The target was a reverse transcriptase from Ditrysia, possibly just one domain of it.

Target sequence: MYLAEQNCLVLNPTKSKFIVLGSKKQVSSILSATPEIKIMGENIQRVETARNLGLTMDPELRFEMHIGNVIRNCFYRLKILYRFRQYLSEPLRRRLVDSLVLSRLNYCDVVYGPCLLSRTDRLIQRVQNACARFCFNIPRRSHVTSFLNDANILKMAARRDLHMATLLFGIFKKQSPKYLYDKIIWKQDNARYSLHPTTNPLSMPSYRTSAFRGSFKFRATRCWNCIPPPCRSKNSKHGFKHVYIQYLLLHQKQR

Starting nanobody, numbered sequentially rather than by an antibody scheme: QVQLQESGGGLVQAGGSLRLSCAASGYTFSDSLNAWYRQAPGKEREFVAAIAIGGFTKYADSVKGRFTISRDNAKNTVYLQMNSLKPEDTAVYYCAANDTRRDYYSDYWGQGTQVTVSS

In silico complex, binder last:
């Protein structure tokens, strides 16, 4: 019995598809052994990618197809904005890029970010670099990073770090939602340590597979333990975000 | 009206020391990211040092161990203590303050102060 029937939903088998998740070796083993899957007597098509809540998922959950689609959309939007560039002030160009272009990469970035390949991370950064050239008067041979630093703009990887860290601070401060809070290993730390839940480091879990290494539990633990204790000791999410933004910007200025 | 005013520049012999100060009017440094930059004639402006909330500091490799950035929130002033000065430290030094409470309007710069190191 499917959840759709219990919620007064009617399945359409001709629109239904399935995806097999796992390593390439695991997927090949499953496909060679699996009979056809049917709903209402119709065979259901297997796909290599599937969309869920605005994310395009792949078998290894690396999100390469998803990010490729988002990047193409970002460049398309930036091309449209260039038609109006001469009529826009620099502050307005920055606001438009943030709201209409880079916002596409912000969506669910705590989900896709930790599993990104270095090549995909670089492609994301190229979108922001193109946005910076739209916003600023950057000499053709100058590197974009110095202009980002001067304007206090976090590079895309650091933005993802900020978003994850801010999410975790909120989860730990409020101890909710419970299902995310319970997945974190700090219950192995004495319950007395939870009286100030944002100050203590978490125990790093062991791992045996790259799939676990990409899990929320492992990623959240690594992220949290890299945050400096002065940031974690703040009383509010706003105060935490403020200090952590400055920490990230400080580290970015090394270049 | 926000204004940053650098002071403490001047002429000094190699091996000497200077302390630069940056005072703000119309702006409070306590929650800002503060930085020093320098620009030598014919060169691009370069990062020197920065200080964030919580006392985190960062230095350019060329000045590590010789320069120290600090902030006095009671005096609303940022300092750059420069020791063991070299002729290559000769530049105009700029103070910058960045208000991270405002996501995109945080760029305040001083007018600069000249530091000249003679051999």
């Amino acid at each position: 019995m499917y959840l759709a029937e219990q919620n007064c939903l009617v399945l359409n088998p001709t629109k239904s598809k399935f995806i097999v998740l796992g390593s390439k070796k695991q997927v090949s083993s499953i496909l060679s052994a699996t009979p056809e899957i049917k709903i209402m007597g119709e065979n259901i098509q297997r796909v290599e990618t599937a969309r869920n809540l605005g994310l395009t998922m792949d078998p290894e959950l690396r999100f390469e197809m998803h990010i490729g689609n988002v990047i193409r959309n970002c460049f398309y939007r930036l091309k449209i904005l260039y038609r109006f560039r001469q009529y826009l002030s620099e502050p307005l160009r920055r606001r438009l890029v943030d709201s209409l272009v880079l916002s596409r990469l912000n969506y669910c970035d705590v989900v896709y970010g930790p599993c990104l390949l270095s090549r995909t991370d670089r492609l994301i950064q190229r979108v922001q670099n193109a946005c910076a050239r739209f916003c600023f008067n950057i000499p053709r041979r100058s590197h974009v990073t110095s202009f980002l630093n001067d304007a206090n703009i976090l590079k895309m990887a650091a933005r993802r770090d900020l978003h994850m860290a801010t999410l975790l601070f909120g989860i730990f401060k409020k101890q909710s939602p419970k299902y995310l809070y319970d997945k974190i290993i700090w219950k192995q730390d004495n319950a007395r340590y939870s009286l100030h839940p944002t100050t203590n480091p978490l125990s790093m879990p062991s791992y045996r597979t790259s799939a676990f290494r990409g899990s929320f539990k492992f990623r959240a633990t690594r992220c949290w333990n890299c945050i400096p204790p002065p940031c974690r000791s703040k009383n509010s999410k706003h105060g935490f975000k403020h200090v952590y933004i400055q920490y990230l910007l400080l580290h970015q200025k090394q270049r | 009206q926000v204004q940053l005013q650098e002071s403490g520049g001047g002429l000094v012999q190699a091996g000497g020391s200077l302390r630069l100060s940056c005072a703000a009017s119309g702006y409070t440094f306590s929650d800002s990211l503060n930085a020093w930059y320098r620009q030598a004639p014919g060169k691009e402006r370069e990062f020197v040092a920065a200080i964030a909330i919580g006392g985190f500091t960062k230095y350019a490799d060329s000045v590590k161990g010789r320069f120290t950035i600090s902030r006095d929130n009671a005096k609303n002033t940022v300092y750059l203590q420069m020791n063991s000065l070299k002729p290559e430290d000769t530049a105009v030094y700029y103070c910058a303050a960045n208000d991270t409470r405002r996501d995109y309007y945080s760029d305040y710069w001083g007018q600069g102060t000249q530091v000249t190191v003679s051999s």

All the structures and changes in binding described here were computed predictions, not measurements.

The first mutant, T100Q+D107M in the binder's CDR3, ranked lower than the starting design, which remained the baseline. Binder T100 had rested against target I245 and Q246 and hydrogen bonded to the latter, while binder D107 had a hydrogen bond to target N152. Glutamine reaches farther than threonine and methionine is a poor hydrogen bond partner, so either bond may have suffered. The mutant could not be placed reliably enough to tell.

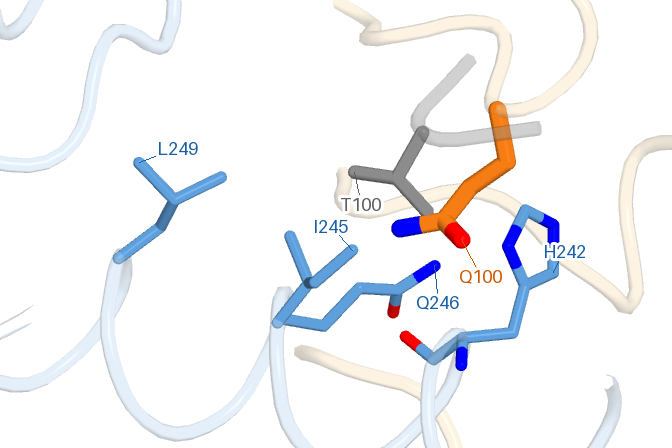
T100Q laid onto the baseline pose, with the old side chain in gray, the new one in orange and target H242, I245, Q246 and L249 in blue. Each close-up shows one of several predicted models, with close polar atoms joined by dashes; the discussion ignores those that don't recur across predictions.

T100I+Y104Q, also in CDR3, ranked far lower and was dropped. Isoleucine keeps threonine's branching but has no hydroxyl to offer target Q246. Binder Y104 had lain against target R94 and R95, with a backbone hydrogen bond to R94, and glutamine lacks the flat ring that suits arginine neighbors. Both losses were plausible causes, though no dependable pose emerged.

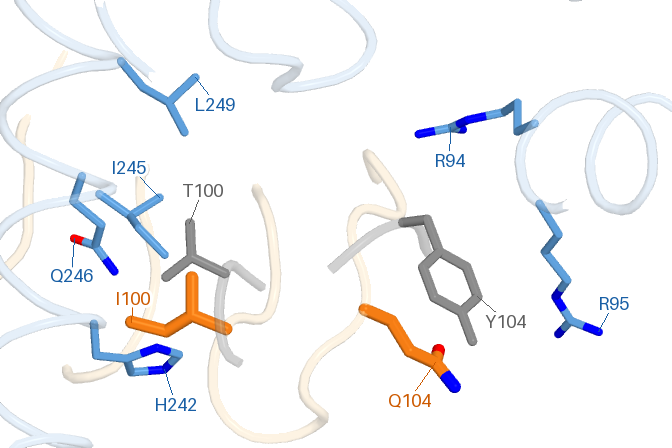
T100I+Y104Q laid onto the baseline pose, with target R94, R95, H242, I245, Q246 and L249.

With D31E+R101T, in CDR1 and CDR3 respectively, the design ranked far below the baseline. Both original residues had contacted target H242, and binder D31 also had a backbone hydrogen bond to target Q246. Lengthening one side chain while shortening the other and removing its charge may have upset the fit around the histidine, but the new contacts were too uncertain to read.

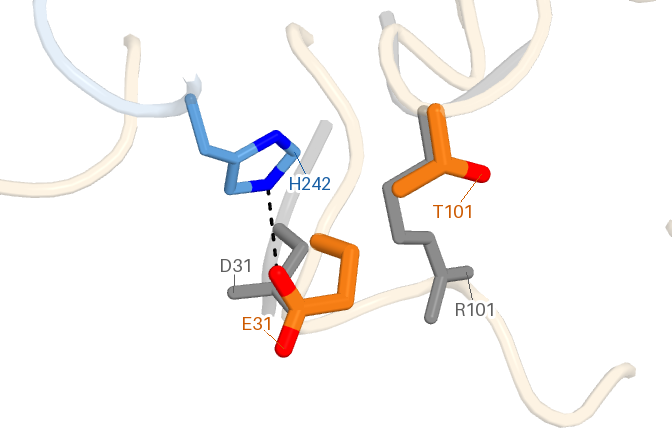
D31E+R101T shown with target H242.

G54A+N98I, in CDR2 and CDR3, ranked higher and became the baseline. Binder G54 had made no steady contact, whereas A54 grazed target P230. Binder I98 sat against target N152 as the asparagine had, suggesting that this contact did not need a polar side chain. Elsewhere, binder Y105 gained a contact with N152 but lost its contact with target P91 and its hydrogen bond to target R95, and binder Y104 lost its backbone bond to target R94. This mixed exchange did not clearly explain the gain, and neither edit could be credited alone.

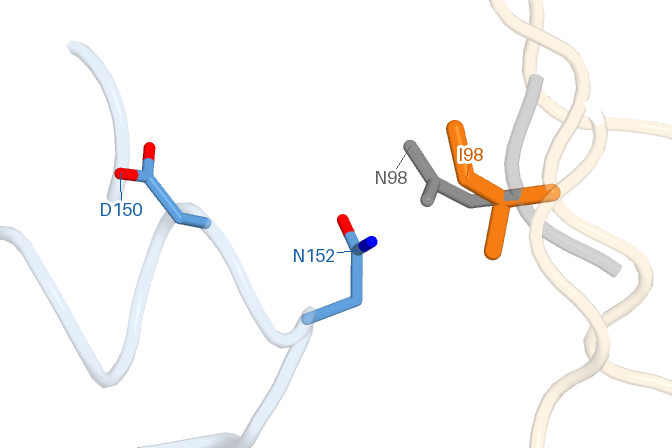
N98I shown with target D150 and N152.

K58A, a single edit in CDR2, ranked lower, leaving the baseline unchanged. The lysine had run alongside target L250 and Q254 and hydrogen bonded to Q254. Alanine still touched both residues but could not make that side-chain bond, which was the likely cost in this setting.

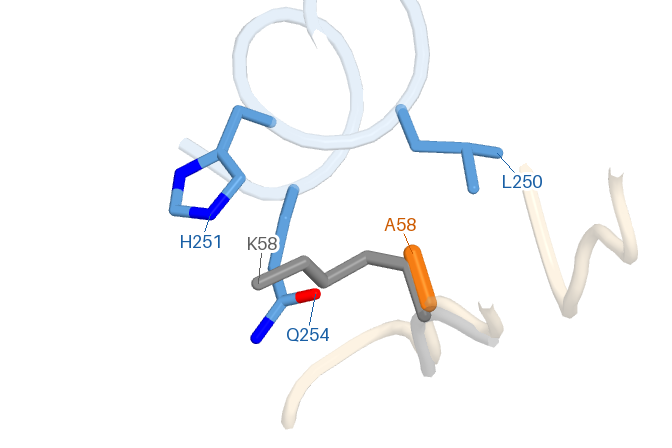
K58A shown with target L250, H251 and Q254.

The mutant L33F+D107T, spanning CDR1 and CDR3, ranked lower and was set aside. Binder L33 had nestled against Q246, L249 and L250 on a target helix, and phenylalanine kept those contacts while also reaching target K253. Binder D107 only brushed target D150 and N152 in this baseline, whereas T107 hydrogen bonded to N152. The added contacts did not account for the drop, although the bulky ring may have fitted the helix awkwardly.

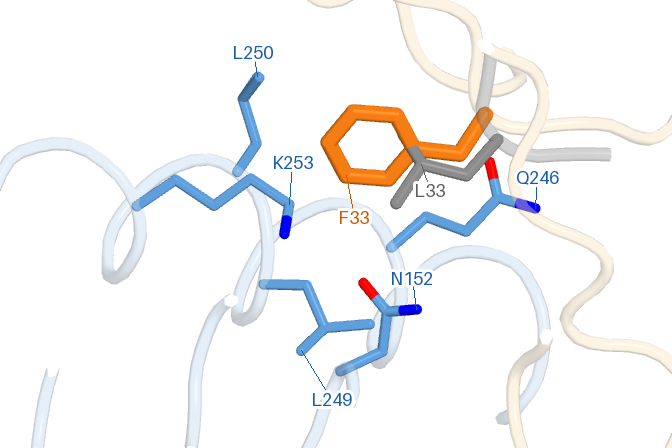
L33F shown with target N152, Q246, L249, L250 and K253.

D31N+L33N put two asparagines into CDR1 and ranked much lower than the baseline. Binder D31 had held target Q246 through a backbone hydrogen bond, which asparagine could in principle preserve, though without the negative charge. At binder position 33, a polar amide replaced a greasy side chain facing target L249 and L250. That looked like the poorer chemical match, but the edits were not separated and the mutant had no trustworthy pose.

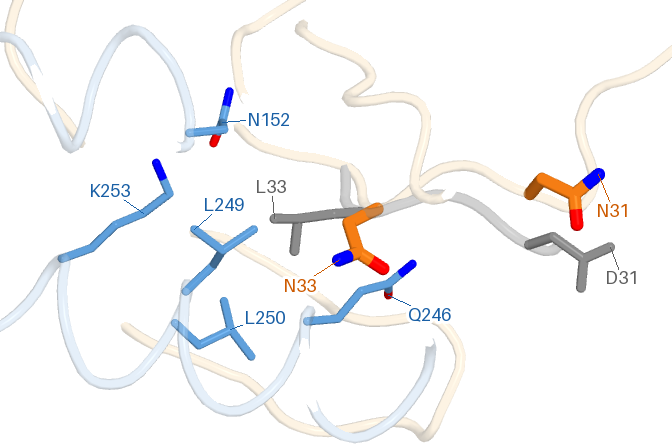
D31N+L33N laid onto the baseline pose, with target N152, Q246, L249, L250 and K253.

Editing CDR2 and CDR3 together in K58N+Y104G gave a far lower ranking, and neither edit was kept. Asparagine may have been too short to reproduce binder K58's contact with target L250 and bond to target Q254. Glycine removed the ring that binder Y104 had laid against target R95 and probably loosened the loop. Where this mutant sat on the target remained unresolved.

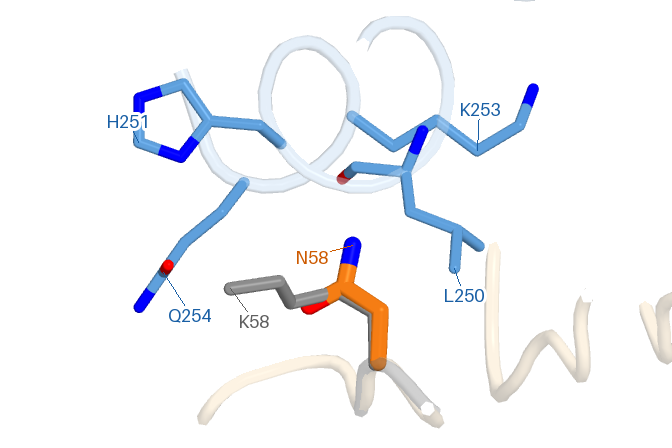
K58N laid onto the baseline pose, with target L250, H251, K253 and Q254.

T100S+Y105F, both in CDR3, ranked far beneath the baseline. Binder T100 had touched target I245 and Q246, with a hydrogen bond to Q246 and a backbone bond to target H242. Binder Y105 had leaned on target N152 and I245. The edits removed only a methyl and a hydroxyl, yet the pose was no longer reliable. Threonine's combination of branching and hydroxyl may have mattered, since glutamine, isoleucine and serine all appeared in lower-ranked mutants, but each came with a second edit.

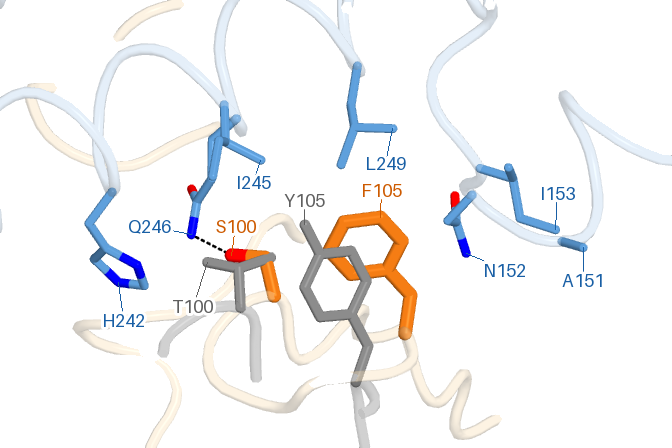
T100S+Y105F shown with target A151, N152, I153, H242, I245, Q246 and L249.

K58A+R101T removed a positive charge from each of CDR2 and CDR3 and ranked lower, so the baseline stood. Binder A58 again touched target L250 and Q254 without the lysine's hydrogen bond. Binder R101 had rested on target H242, whereas the shorter T101 only skimmed target H238 and H242. Since K58A alone had already ranked lower, the share due to R101T was unclear.

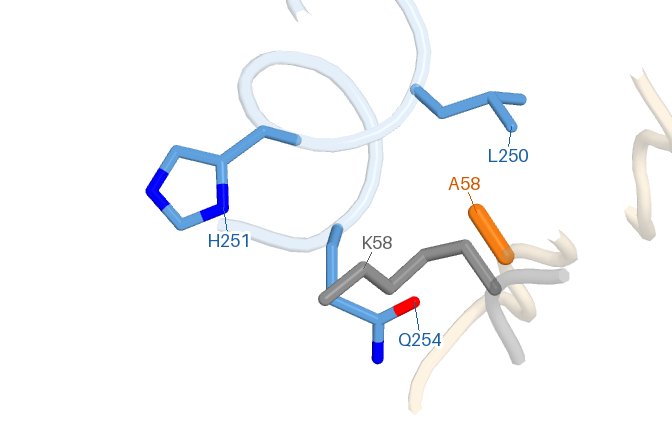
K58A shown with target L250, H251 and Q254.

The CDR3 pair D103G+D107T ranked higher, and both edits were carried forward. Binder position 103 had no steady target contact before or after. Binder D107 had lightly touched target D150 and N152, and T107 only brushed N152, so the contacts offered little explanation. Removing negative charge, some of it near target D150, may have helped, or glycine may have let the loop settle differently. D107T had also appeared in a lower-ranked mutant and was never tested alone.

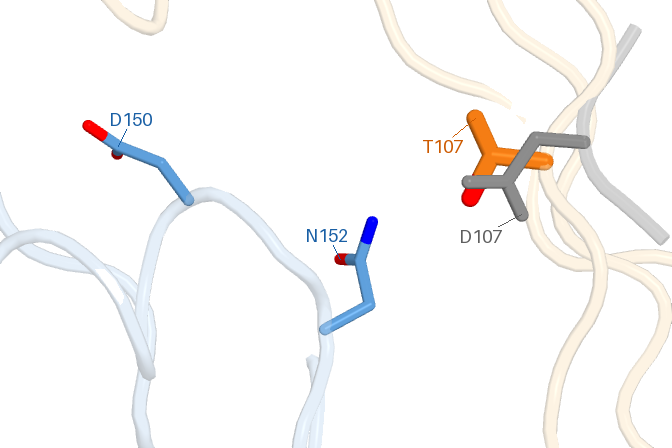
D107T shown with target D150 and N152.

On this baseline, K58A ranked higher and was adopted. Here the binder's lysine had touched only target L250 and no longer bonded to target Q254, so there was presumably less to lose by removing it. Alanine contacted both residues. Binder F47 in the framework also gained a contact with Q254, binder Y59 formed a backbone hydrogen bond to it, and binder Y105 formed one to target N152. The smaller side chain may have let its neighbors approach, and the reversal showed how an edit's predicted value could depend on the rest of the binder.

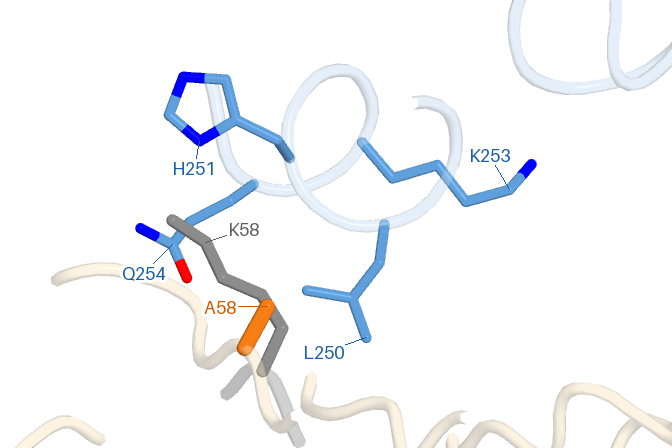
K58A shown with target L250, H251, K253 and Q254.

D31E+L33I in CDR1 ranked higher and took over as the baseline. Binder L33 had by then been touching only target Q246, while I33 also reached target L249 and L250, and binder A52 gained a contact with L250. Binder E31 kept the backbone hydrogen bond to Q246 but lost the one D31 had made to target H242. Isoleucine's branching plausibly suited the helix's hydrophobic face, although the two edits' contributions could not be separated.

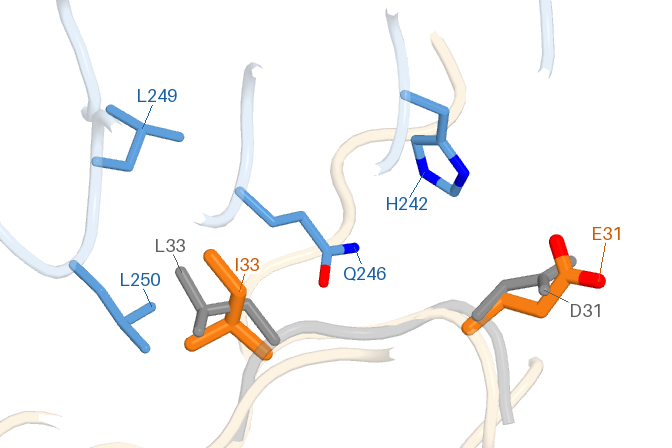
D31E+L33I shown with target H242, Q246, L249 and L250.

S32A in CDR1 ranked about level with the baseline and was not kept. Serine and alanine each made only glancing contact with target Q246, suggesting that the hydroxyl contributed little.

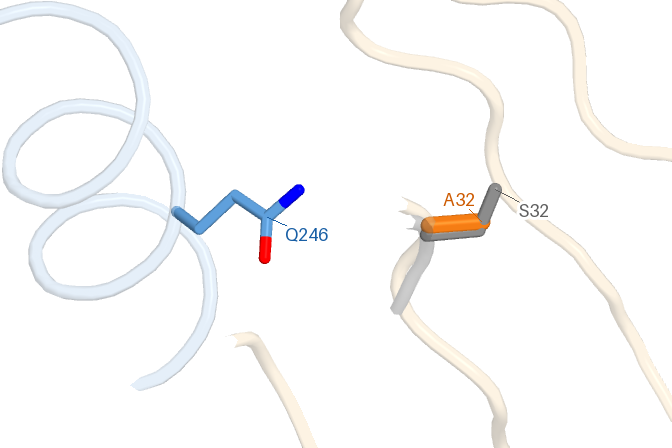
S32A shown with target Q246.

The best design overall carried D31E+L33I+G54A+K58A+N98I+D103G+D107T. It ranked far higher than the starting nanobody, and its interface was predicted with confidence.

Final sequence: QVQLQESGGGLVQAGGSLRLSCAASGYTFSESINAWYRQAPGKEREFVAAIAIAGFTAYADSVKGRFTISRDNAKNTVYLQMNSLKPEDTAVYYCAAIDTRRGYYSTYWGQGTQVTVSS

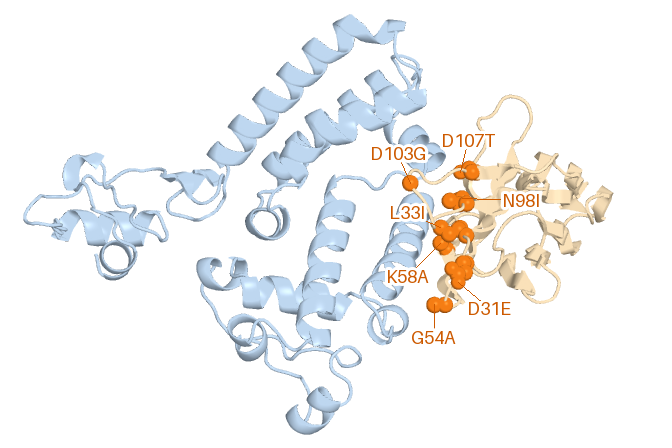
The whole final complex, with the target in pale blue, the binder in pale orange and the side chains that differ from the start as orange spheres.

The predictions favored a binder that covered the target helix from H242 to Q254 with compact nonpolar side chains and well-placed hydrogen bonds. Binder I33, A50, A52 and A58 gathered around target L250, while target Q246 made backbone bonds with binder E31 and I53 and a further bond with binder T100. Aromatic residues lined the edges: binder F56 met target P228, P230, C231, V243 and Y247, binder F47 met target K253, and binder Y104 engaged target R94, R95 and D98. Target N152 was held by the binder's aliphatic I98, aromatic Y105 and small, polar T107.

The predictions disfavored mutants that replaced binder T100, R101, Y104 or Y105, or put phenylalanine or asparagine at binder position 33, though all of that evidence came from paired edits. At binder position 58, they favored lysine while it hydrogen bonded to target Q254, and alanine once that bond was gone.